Changing an antibody Fv against a Halarchaeum heavy-metal-associated domain

The target is a heavy-metal-associated domain-containing protein from Halarchaeum: MSYTSSRDDAAYERFELSVAGLEAAEESRVAQRVERAPGVREVRPDAAAGVVTLVAEGEVAVGDAEWILETAGYPVE

The starting Fv, numbered sequentially along each chain (H: heavy, L: light, target residues unprefixed): VH: QVQLVQSGAEVKKPGSSVKVSCKASGYRLTNFYVNWVRQAPGQGLEWIGQIDLDDGETNYNAKFQGRVTITVDKSTTTAYMELSSLRSEDTAVYFCAGYYWGFLSRALSYWGQGTTVTVSS VL: DIQMTQSPSSLSASVGDRVTITCKASQDIDGYLAWYQQKPGKAPKFLIYYADDLVWGVPDRFSGSGSGTDFTLTISSLQPEDFATYFCQQYYSLPTTFGQGTKLEIK

Predicted structure:
Amino acid sequence: MSYTSSRDDAAYERFELSVAGLEAAEESRVAQRVERAPGVREVRPDAAAGVVTLVAEGEVAVGDAEWILETAGYPVE
Amino acid sequence: QVQLVQSGAEVKKPGSSVKVSCKASGYRLTNFYVNWVRQAPGQGLEWIGQIDLDDGETNYNAKFQGRVTITVDKSTTTAYMELSSLRSEDTAVYFCAGYYWGFLSRALSYWGQGTTVTVSS
Amino acid sequence: DIQMTQSPSSLSASVGDRVTITCKASQDIDGYLAWYQQKPGKAPKFLIYYADDLVWGVPDRFSGSGSGTDFTLTISSLQPEDFATYFCQQYYSLPTTFGQGTKLEIK
């Protein structure tokens, strides 16, 4: 199964994801990994607030971001 | 946590069918796929097919098309793989494995414990 | 179908050694490659996705690299518990396919 990203059709929206236990030392690594998801950008981790905010192109992109956080040890919610 | 729990071992005769179950729990209900992968003794992994637990959409490896049917019971969140016309070469451990549909998340992240199917005369 | 070829098929190494396992795809798969560890009688354990992103709980001594067709799994300082068979998987397109495996034996 092959995928094609459509940048011309995107409506980018801002999302805030709650992540328990995010450590300040991990913020940079987490942001780098989440930004690799197609259709995700402007990732801003905030360990003190326990959130990661991002701009994403639709539900699939947010889903990838959530999955990446989970596999990094920071499940959303 | 996502958990995949499979049915127990089976011993079958050539020409018969086997149906293996995979109960999924702890996942989001949308975009989660259950895959079936087998491993013959001393050999590598071979993908059989997949099913979307939400809408029942399937994709099969062409090698198994015509002998395999993958189904889901949404009320119990259980996927089933039925393989018919069994041969001795179908002796293997059958794993279910899951992923969320996405660009990066399609890696087989979650694995069941495996179900040994032995086909012997 | 995309073929995945692993090398070596087996190797023996000592605790503390640096071990490298390679996986070659028959066509460009971008970075859609995962690595798994499998011990006898167990399901594969998910180690790495997207060529080089380490799964939570996997020790830092494991790392991945590569893109396109050539990929590498490295264990920087081999430990006794790393005895296992290692598989790569491409998930660029269906059917998803696996390398034939690399059996790592510790002496």

All structures and binding effects here are model predictions, so experiments could show something different.

The first design makes L:Tyr50→His in CDR-L2, where the tyrosine rests against the target's Arg36. If tested, it should come out behind the starting Fv. The model cannot place this variant reliably, but histidine may offer the arginine a poorer aromatic face. The starting Fv remains the working design.

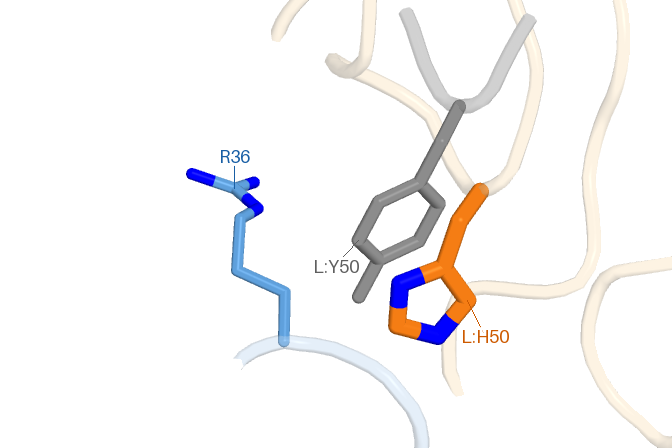
L:Tyr50→His beside Arg36, with the old side chain gray, the new one orange and target residues blue. Here and below, any dashes link polar atoms that lie close in one sampled model; only those that persist from model to model count as bonds in the text.

Next is H:Gly102→Trp in CDR-H3, where the glycine only grazes Tyr3, Val60 and Asp64. The predicted outcome is a more stable complex. The tryptophan lies against Val60, Gly63 and Asp64, probably covering helix surface that glycine left bare, although H:Leu104 loses touch with Ala37. This becomes the working design.

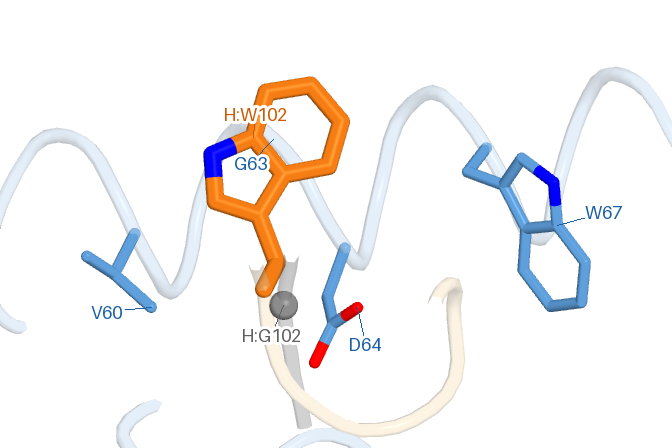
H:Gly102→Trp with Val60, Gly63, Asp64 and Trp67.

H:Leu104→Phe enlarges a residue that touches Arg36 and hydrogen-bonds to Asp64 through its backbone. The computed verdict is sharply reduced binding. The phenylalanine keeps that bond and reaches Ala37, Pro38, Trp67 and Ile68, but the salt bridge from H:Arg28 to Glu66 disappears. The extra bulk may disturb how the heavy chain sits, and the leucine stays.

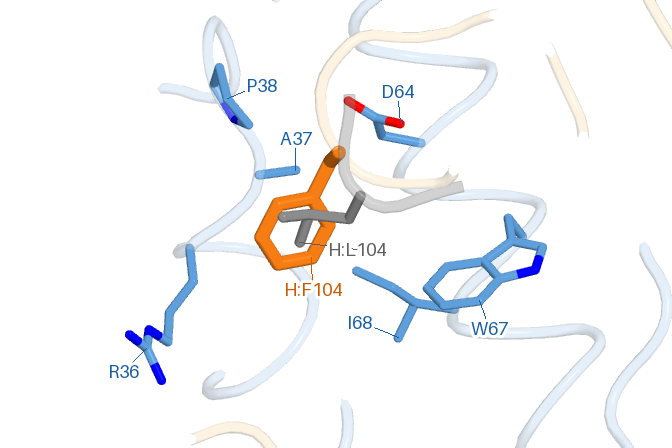
H:Leu104→Phe with Arg36, Ala37, Pro38, Asp64, Trp67 and Ile68.

H:Ser105→Phe replaces a serine that sits against Trp67 and bonds to Asp64 through both backbone and side chain. In the model, it seems to diminish affinity greatly, and no dependable binding mode emerges. A large ring probably cannot fit where the loop runs so close to the helix.

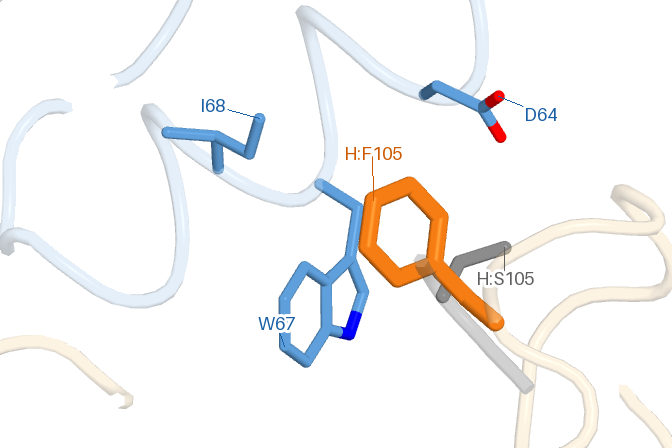
H:Ser105→Phe with Asp64, Trp67 and Ile68.

H:Arg28→Ile changes the CDR-H1 residue that forms the salt bridge with Glu66. If tested, it should fall far behind the working design. Its placement is uncertain, but isoleucine cannot pair with a carboxylate, which may account for the loss at this stage.

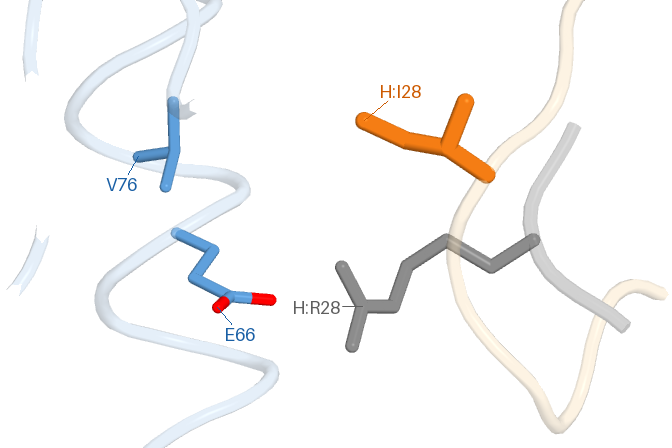
H:Arg28→Ile with Glu66 and Val76.

H:Tyr110→Lys/L:Tyr50→Phe alters one tyrosine that hydrogen-bonds to Trp67 and Glu70 and another that leans on Arg36. The pair is predicted to destabilize the complex badly. With no trustworthy structure and two changes at once, neither can be singled out, and both tyrosines stay.

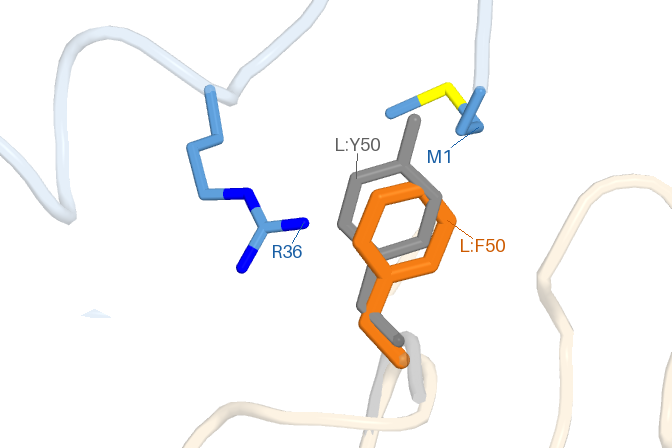
L:Tyr50→Phe with Met1 and Arg36.

In H:Phe103→Ala/L:Tyr49→Asp, the phenylalanine touches Pro38 and Val60 and bonds to Asp64 through its backbone, while the framework tyrosine lies against Trp67. The modelled verdict is much weaker binding, with no settled arrangement of the partners. Losing either ring could matter, as could putting a charge beside Trp67.

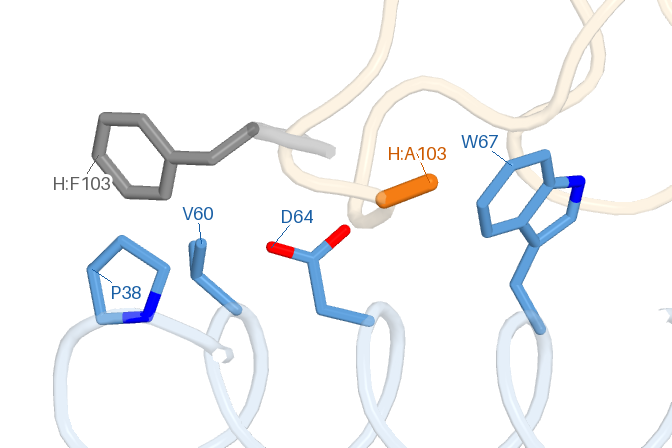
H:Phe103→Ala with Pro38, Val60, Asp64 and Trp67.

H:Tyr100→Val replaces another ring that contacts Trp67, this time from CDR-H3. The change seems to cut predicted affinity severely. The model finds no convincing complex, though a short, branched valine is probably a poor substitute for a ring against the indole.

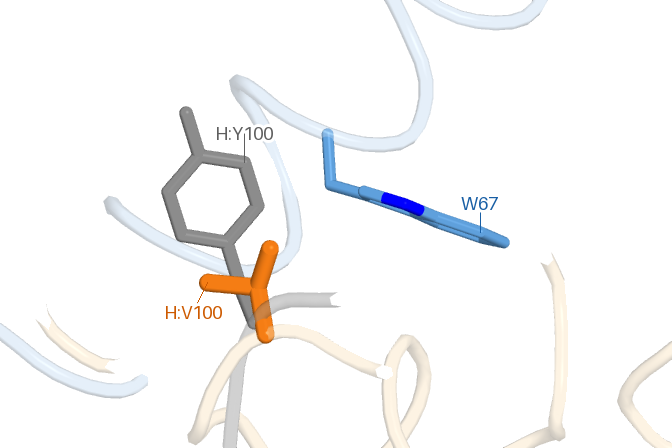
H:Tyr100→Val with Trp67.

H:Leu104→Tyr returns to the leucine that touches Arg36 and makes a backbone bond to Asp64. In a test, it would be expected to trail the working design by a wide margin. Its contacts cannot be read reliably, but together with the phenylalanine result it suggests that this spot takes aromatic bulk poorly.

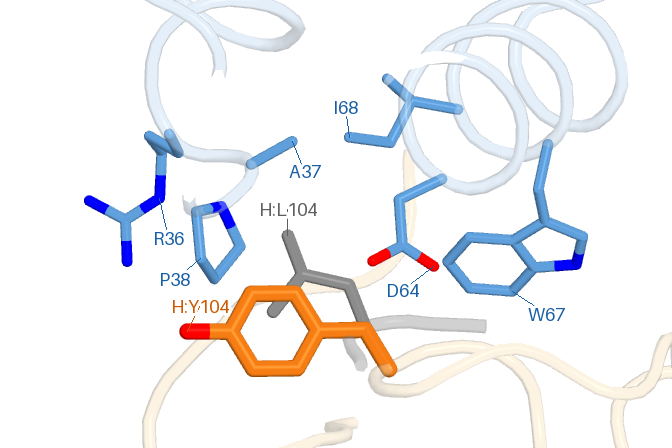
H:Leu104→Tyr with Arg36, Ala37, Pro38, Asp64, Trp67 and Ile68.

H:Tyr100→Lys/L:Tyr50→Lys swaps the rings against Trp67 and Arg36 for flexible, positive side chains. The computed outcome is a far less stable complex with no clear geometry. Each position has already suffered from losing its tyrosine alone, so both may contribute, and lysine could also repel Arg36.

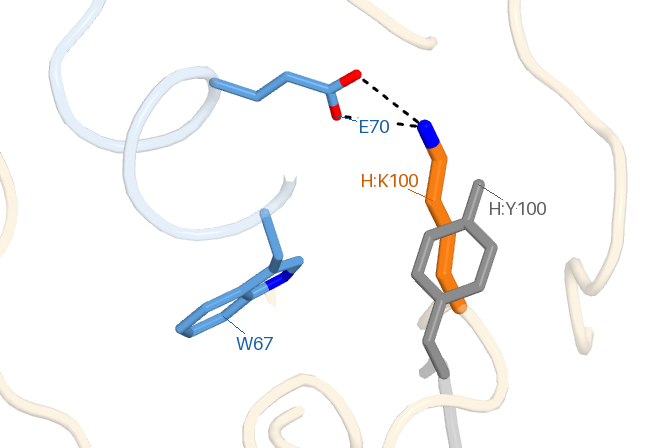
H:Tyr100→Lys with Trp67 and Glu70.

In H:Ser109→Asp/L:Trp56→Leu, the serine just brushes Trp67, while the tryptophan covers Ala72 and Gly73 and makes a backbone-to-backbone hydrogen bond with Thr71. The predicted verdict is greatly reduced binding, and the docking is uncertain. Leucine may cover too little of the helix end, or the aspartate may sit badly on this acidic target.

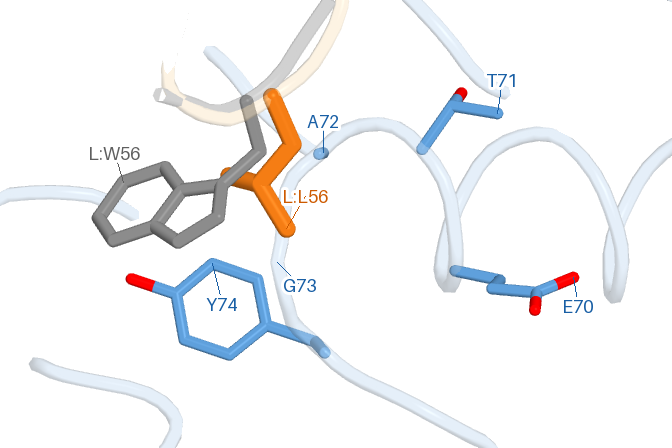
L:Trp56→Leu with Glu70, Thr71, Ala72, Gly73 and Tyr74.

H:Tyr100→Lys/L:Trp56→Gly takes away the ring on Trp67 and the indole over Ala72 and Gly73. Modelled affinity seems to drop steeply, again without a credible structure. Both changes remove aromatic surface, but their shares cannot be separated. The working design still carries only H:Gly102→Trp.

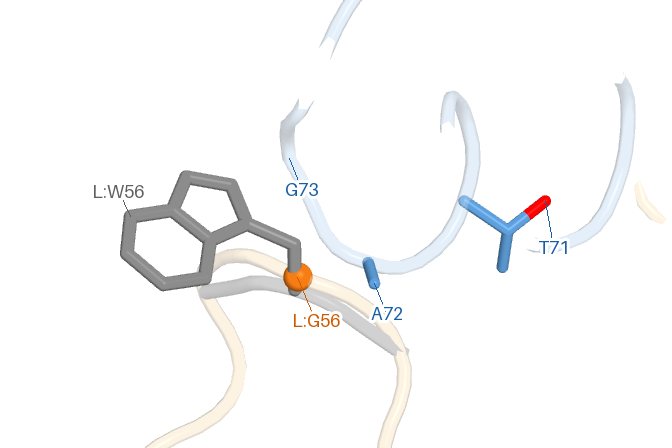
L:Trp56→Gly with Thr71, Ala72 and Gly73.

H:Phe103→Arg puts a charge in place of the ring that touches Pro38 and Val60, at a position whose backbone bonds to Asp64. If tested, it should come out far ahead of the working design. The arginine keeps only the backbone bond. Around it, H:Trp102 reaches Glu59 and H:Leu104 trades Arg36 for Ala37 and Trp67, while L:Tyr50 leaves Arg36 and L:Trp56 loses its bond to Thr71.

No salt bridge to the new arginine appears, so the contacts do not fully explain the gain. Positive charge near the acidic Glu59 and Asp64 may help, as may the resettled loop. This is the new working design.

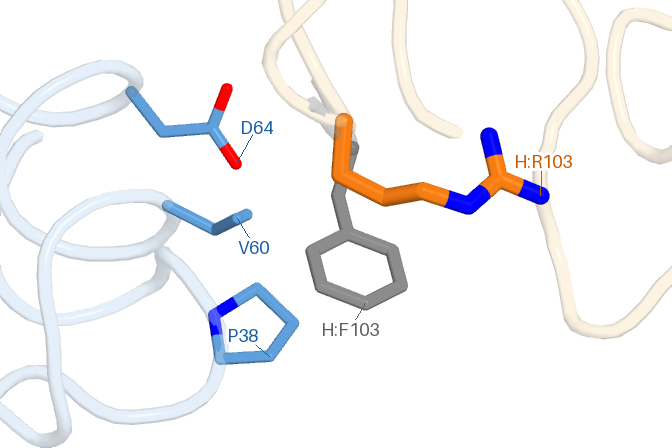
H:Phe103→Arg with Pro38, Val60 and Asp64.

In H:Ser105→Asn/L:Asp52→Asn, the serine touches Trp67 and makes a backbone bond to Asp64, and the aspartate forms a salt bridge with Arg36. The predicted outcome is a strongly destabilized complex. H:Asn105 keeps the backbone bond but leaves Trp67, and L:Asn52 holds Arg36 only through a backbone hydrogen bond. The Fv shifts, with H:Tyr100 coming off Trp67 and H:Trp102 off Glu59 and Val60, despite some new contacts elsewhere. Crowding at H:105, the lost charge pair, or both could be responsible.

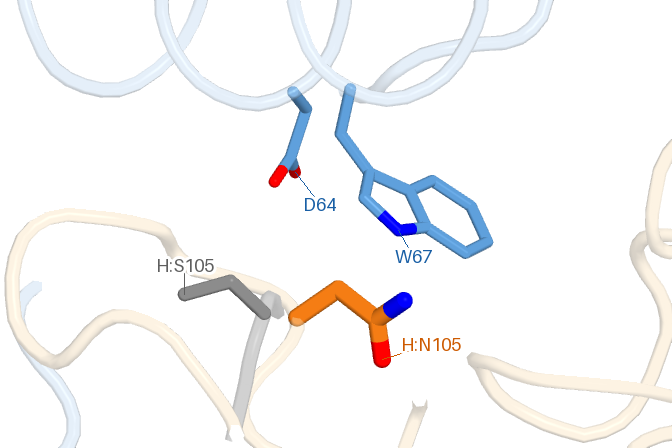
H:Ser105→Asn with Asp64 and Trp67.

L:Leu54→Phe changes a residue whose backbone hydrogen-bonds to Arg33. The computed verdict is reduced binding. The phenylalanine keeps the bond and adds contact with Arg33, and L:Tyr50 returns to Arg36. However, H:Trp102 loses Glu59, H:Leu104 loses Trp67 and H:Tyr110 loses its bond to Glu70. The local gains apparently do not repay the disturbance to CDR-H3.

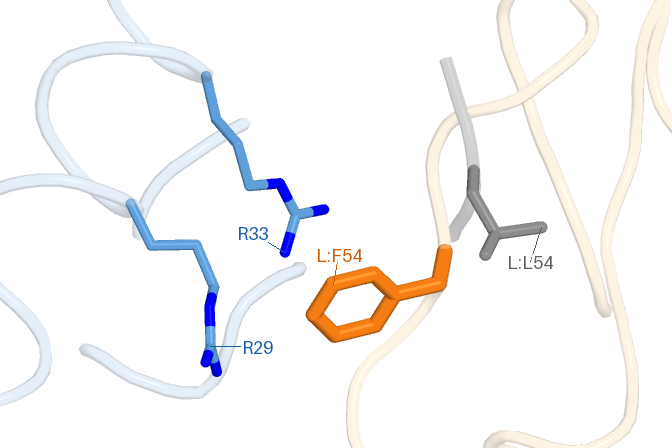
L:Leu54→Phe with Arg29 and Arg33.

L:Tyr49→Ala trims the framework tyrosine, which now hydrogen-bonds to Arg33 as well as touching Trp67. This seems to lower predicted affinity a great deal. Alanine still touches Trp67 but cannot bond to Arg33, and amid other rearrangements L:Asp53 loses its packing against Arg36. The tyrosine probably matters because it spans both target helices, so it stays.

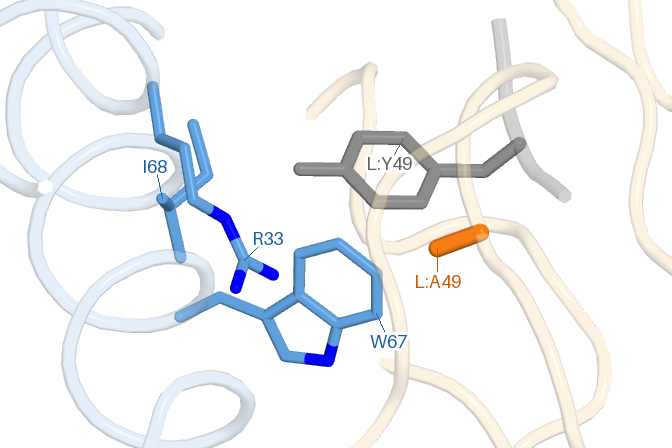
L:Tyr49→Ala with Arg33, Trp67 and Ile68.

L:Tyr32→Leu/L:Asp52→Glu combines a CDR-L1 position that scarcely reaches Pro38 with the aspartate paired to Arg36. If tested, it should come out ahead of the working design. The leucine makes no lasting target contact, while the glutamate keeps the salt bridge and also lies along Arg36, and L:Trp56 gains contact with Thr71. The longer acid is a plausible reason, but neither change is tried alone. Both enter the working design.

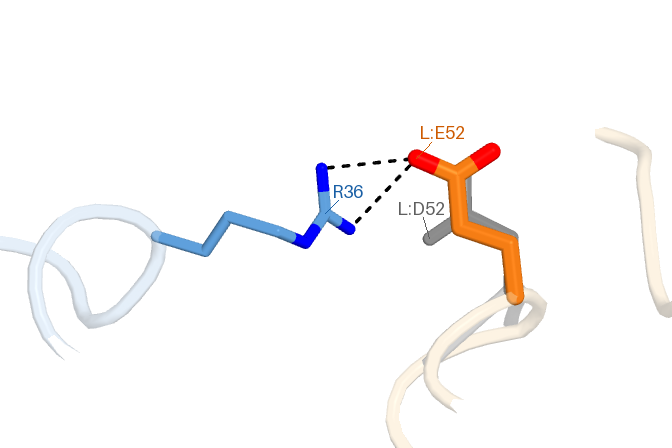
L:Asp52→Glu with Arg36.

In H:Tyr100→Asp/H:Leu104→Val, the tyrosine lies against Trp67 and Glu70 and hydrogen-bonds to the latter. The leucine touches Ala37, Pro38 and Asp64 and keeps its backbone bond to Asp64. The modelled outcome is a much less stable complex that cannot be placed with confidence. Aspartate may repel Glu70 and valine may underfill the leucine's site, so neither is carried forward.

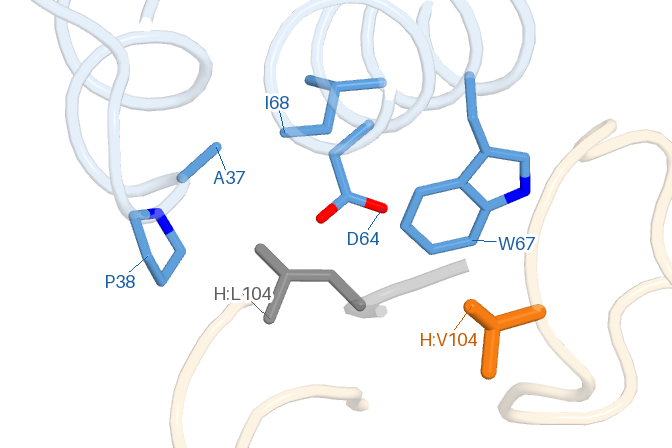
H:Leu104→Val with Ala37, Pro38, Asp64, Trp67 and Ile68.

The best design overall carries H:Gly102→Trp/H:Phe103→Arg/L:Tyr32→Leu/L:Asp52→Glu. It has a confidently modelled interface and is predicted to bind far better than the starting Fv.

Its sequence is: VH: QVQLVQSGAEVKKPGSSVKVSCKASGYRLTNFYVNWVRQAPGQGLEWIGQIDLDDGETNYNAKFQGRVTITVDKSTTTAYMELSSLRSEDTAVYFCAGYYWWRLSRALSYWGQGTTVTVSS VL: DIQMTQSPSSLSASVGDRVTITCKASQDIDGLLAWYQQKPGKAPKFLIYYAEDLVWGVPDRFSGSGSGTDFTLTISSLQPEDFATYFCQQYYSLPTTFGQGTKLEIK

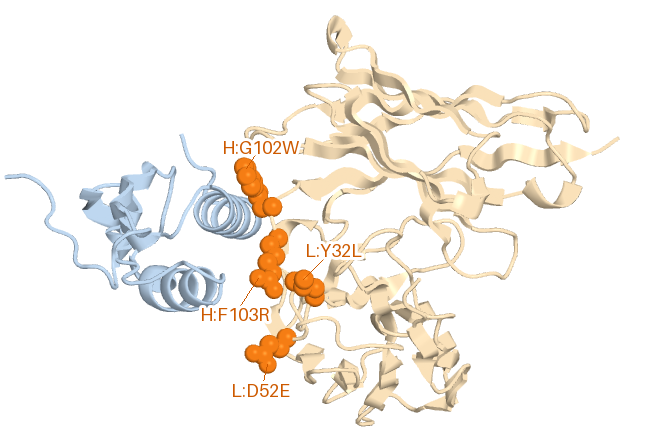
The final complex, with the target pale blue, the binder pale orange and side chains that differ from the start as orange spheres.

The predictions favor a binder that runs the backbone of H:103 to H:105 past Asp64 and surrounds Trp67 with H:Tyr100, H:Ser105, L:Phe46 and L:Tyr49. Within CDR-H3, they prefer tryptophan at H:102 over Val60 and Gly63, arginine at H:103, a medium aliphatic leucine at H:104 and a small serine at H:105. H:Tyr100 and H:Tyr110 supply hydrogen bonds to Glu70. On the target's arginine-rich helix, the favored partners are acids at L:52 and L:53 for Arg36 and tyrosine at L:49 for Arg33, with L:Trp56 bridging toward Thr71 and Ala72, although several of these are never varied alone.

The predictions argue against aromatic bulk at H:104, H:105 or L:54 and against giving up the tyrosines at H:100, L:49 or L:50. They also favor keeping H:Arg28, even though its salt bridge is absent from the final interface. Extra contacts at one position are worth having only if the rest of the interface stays seated.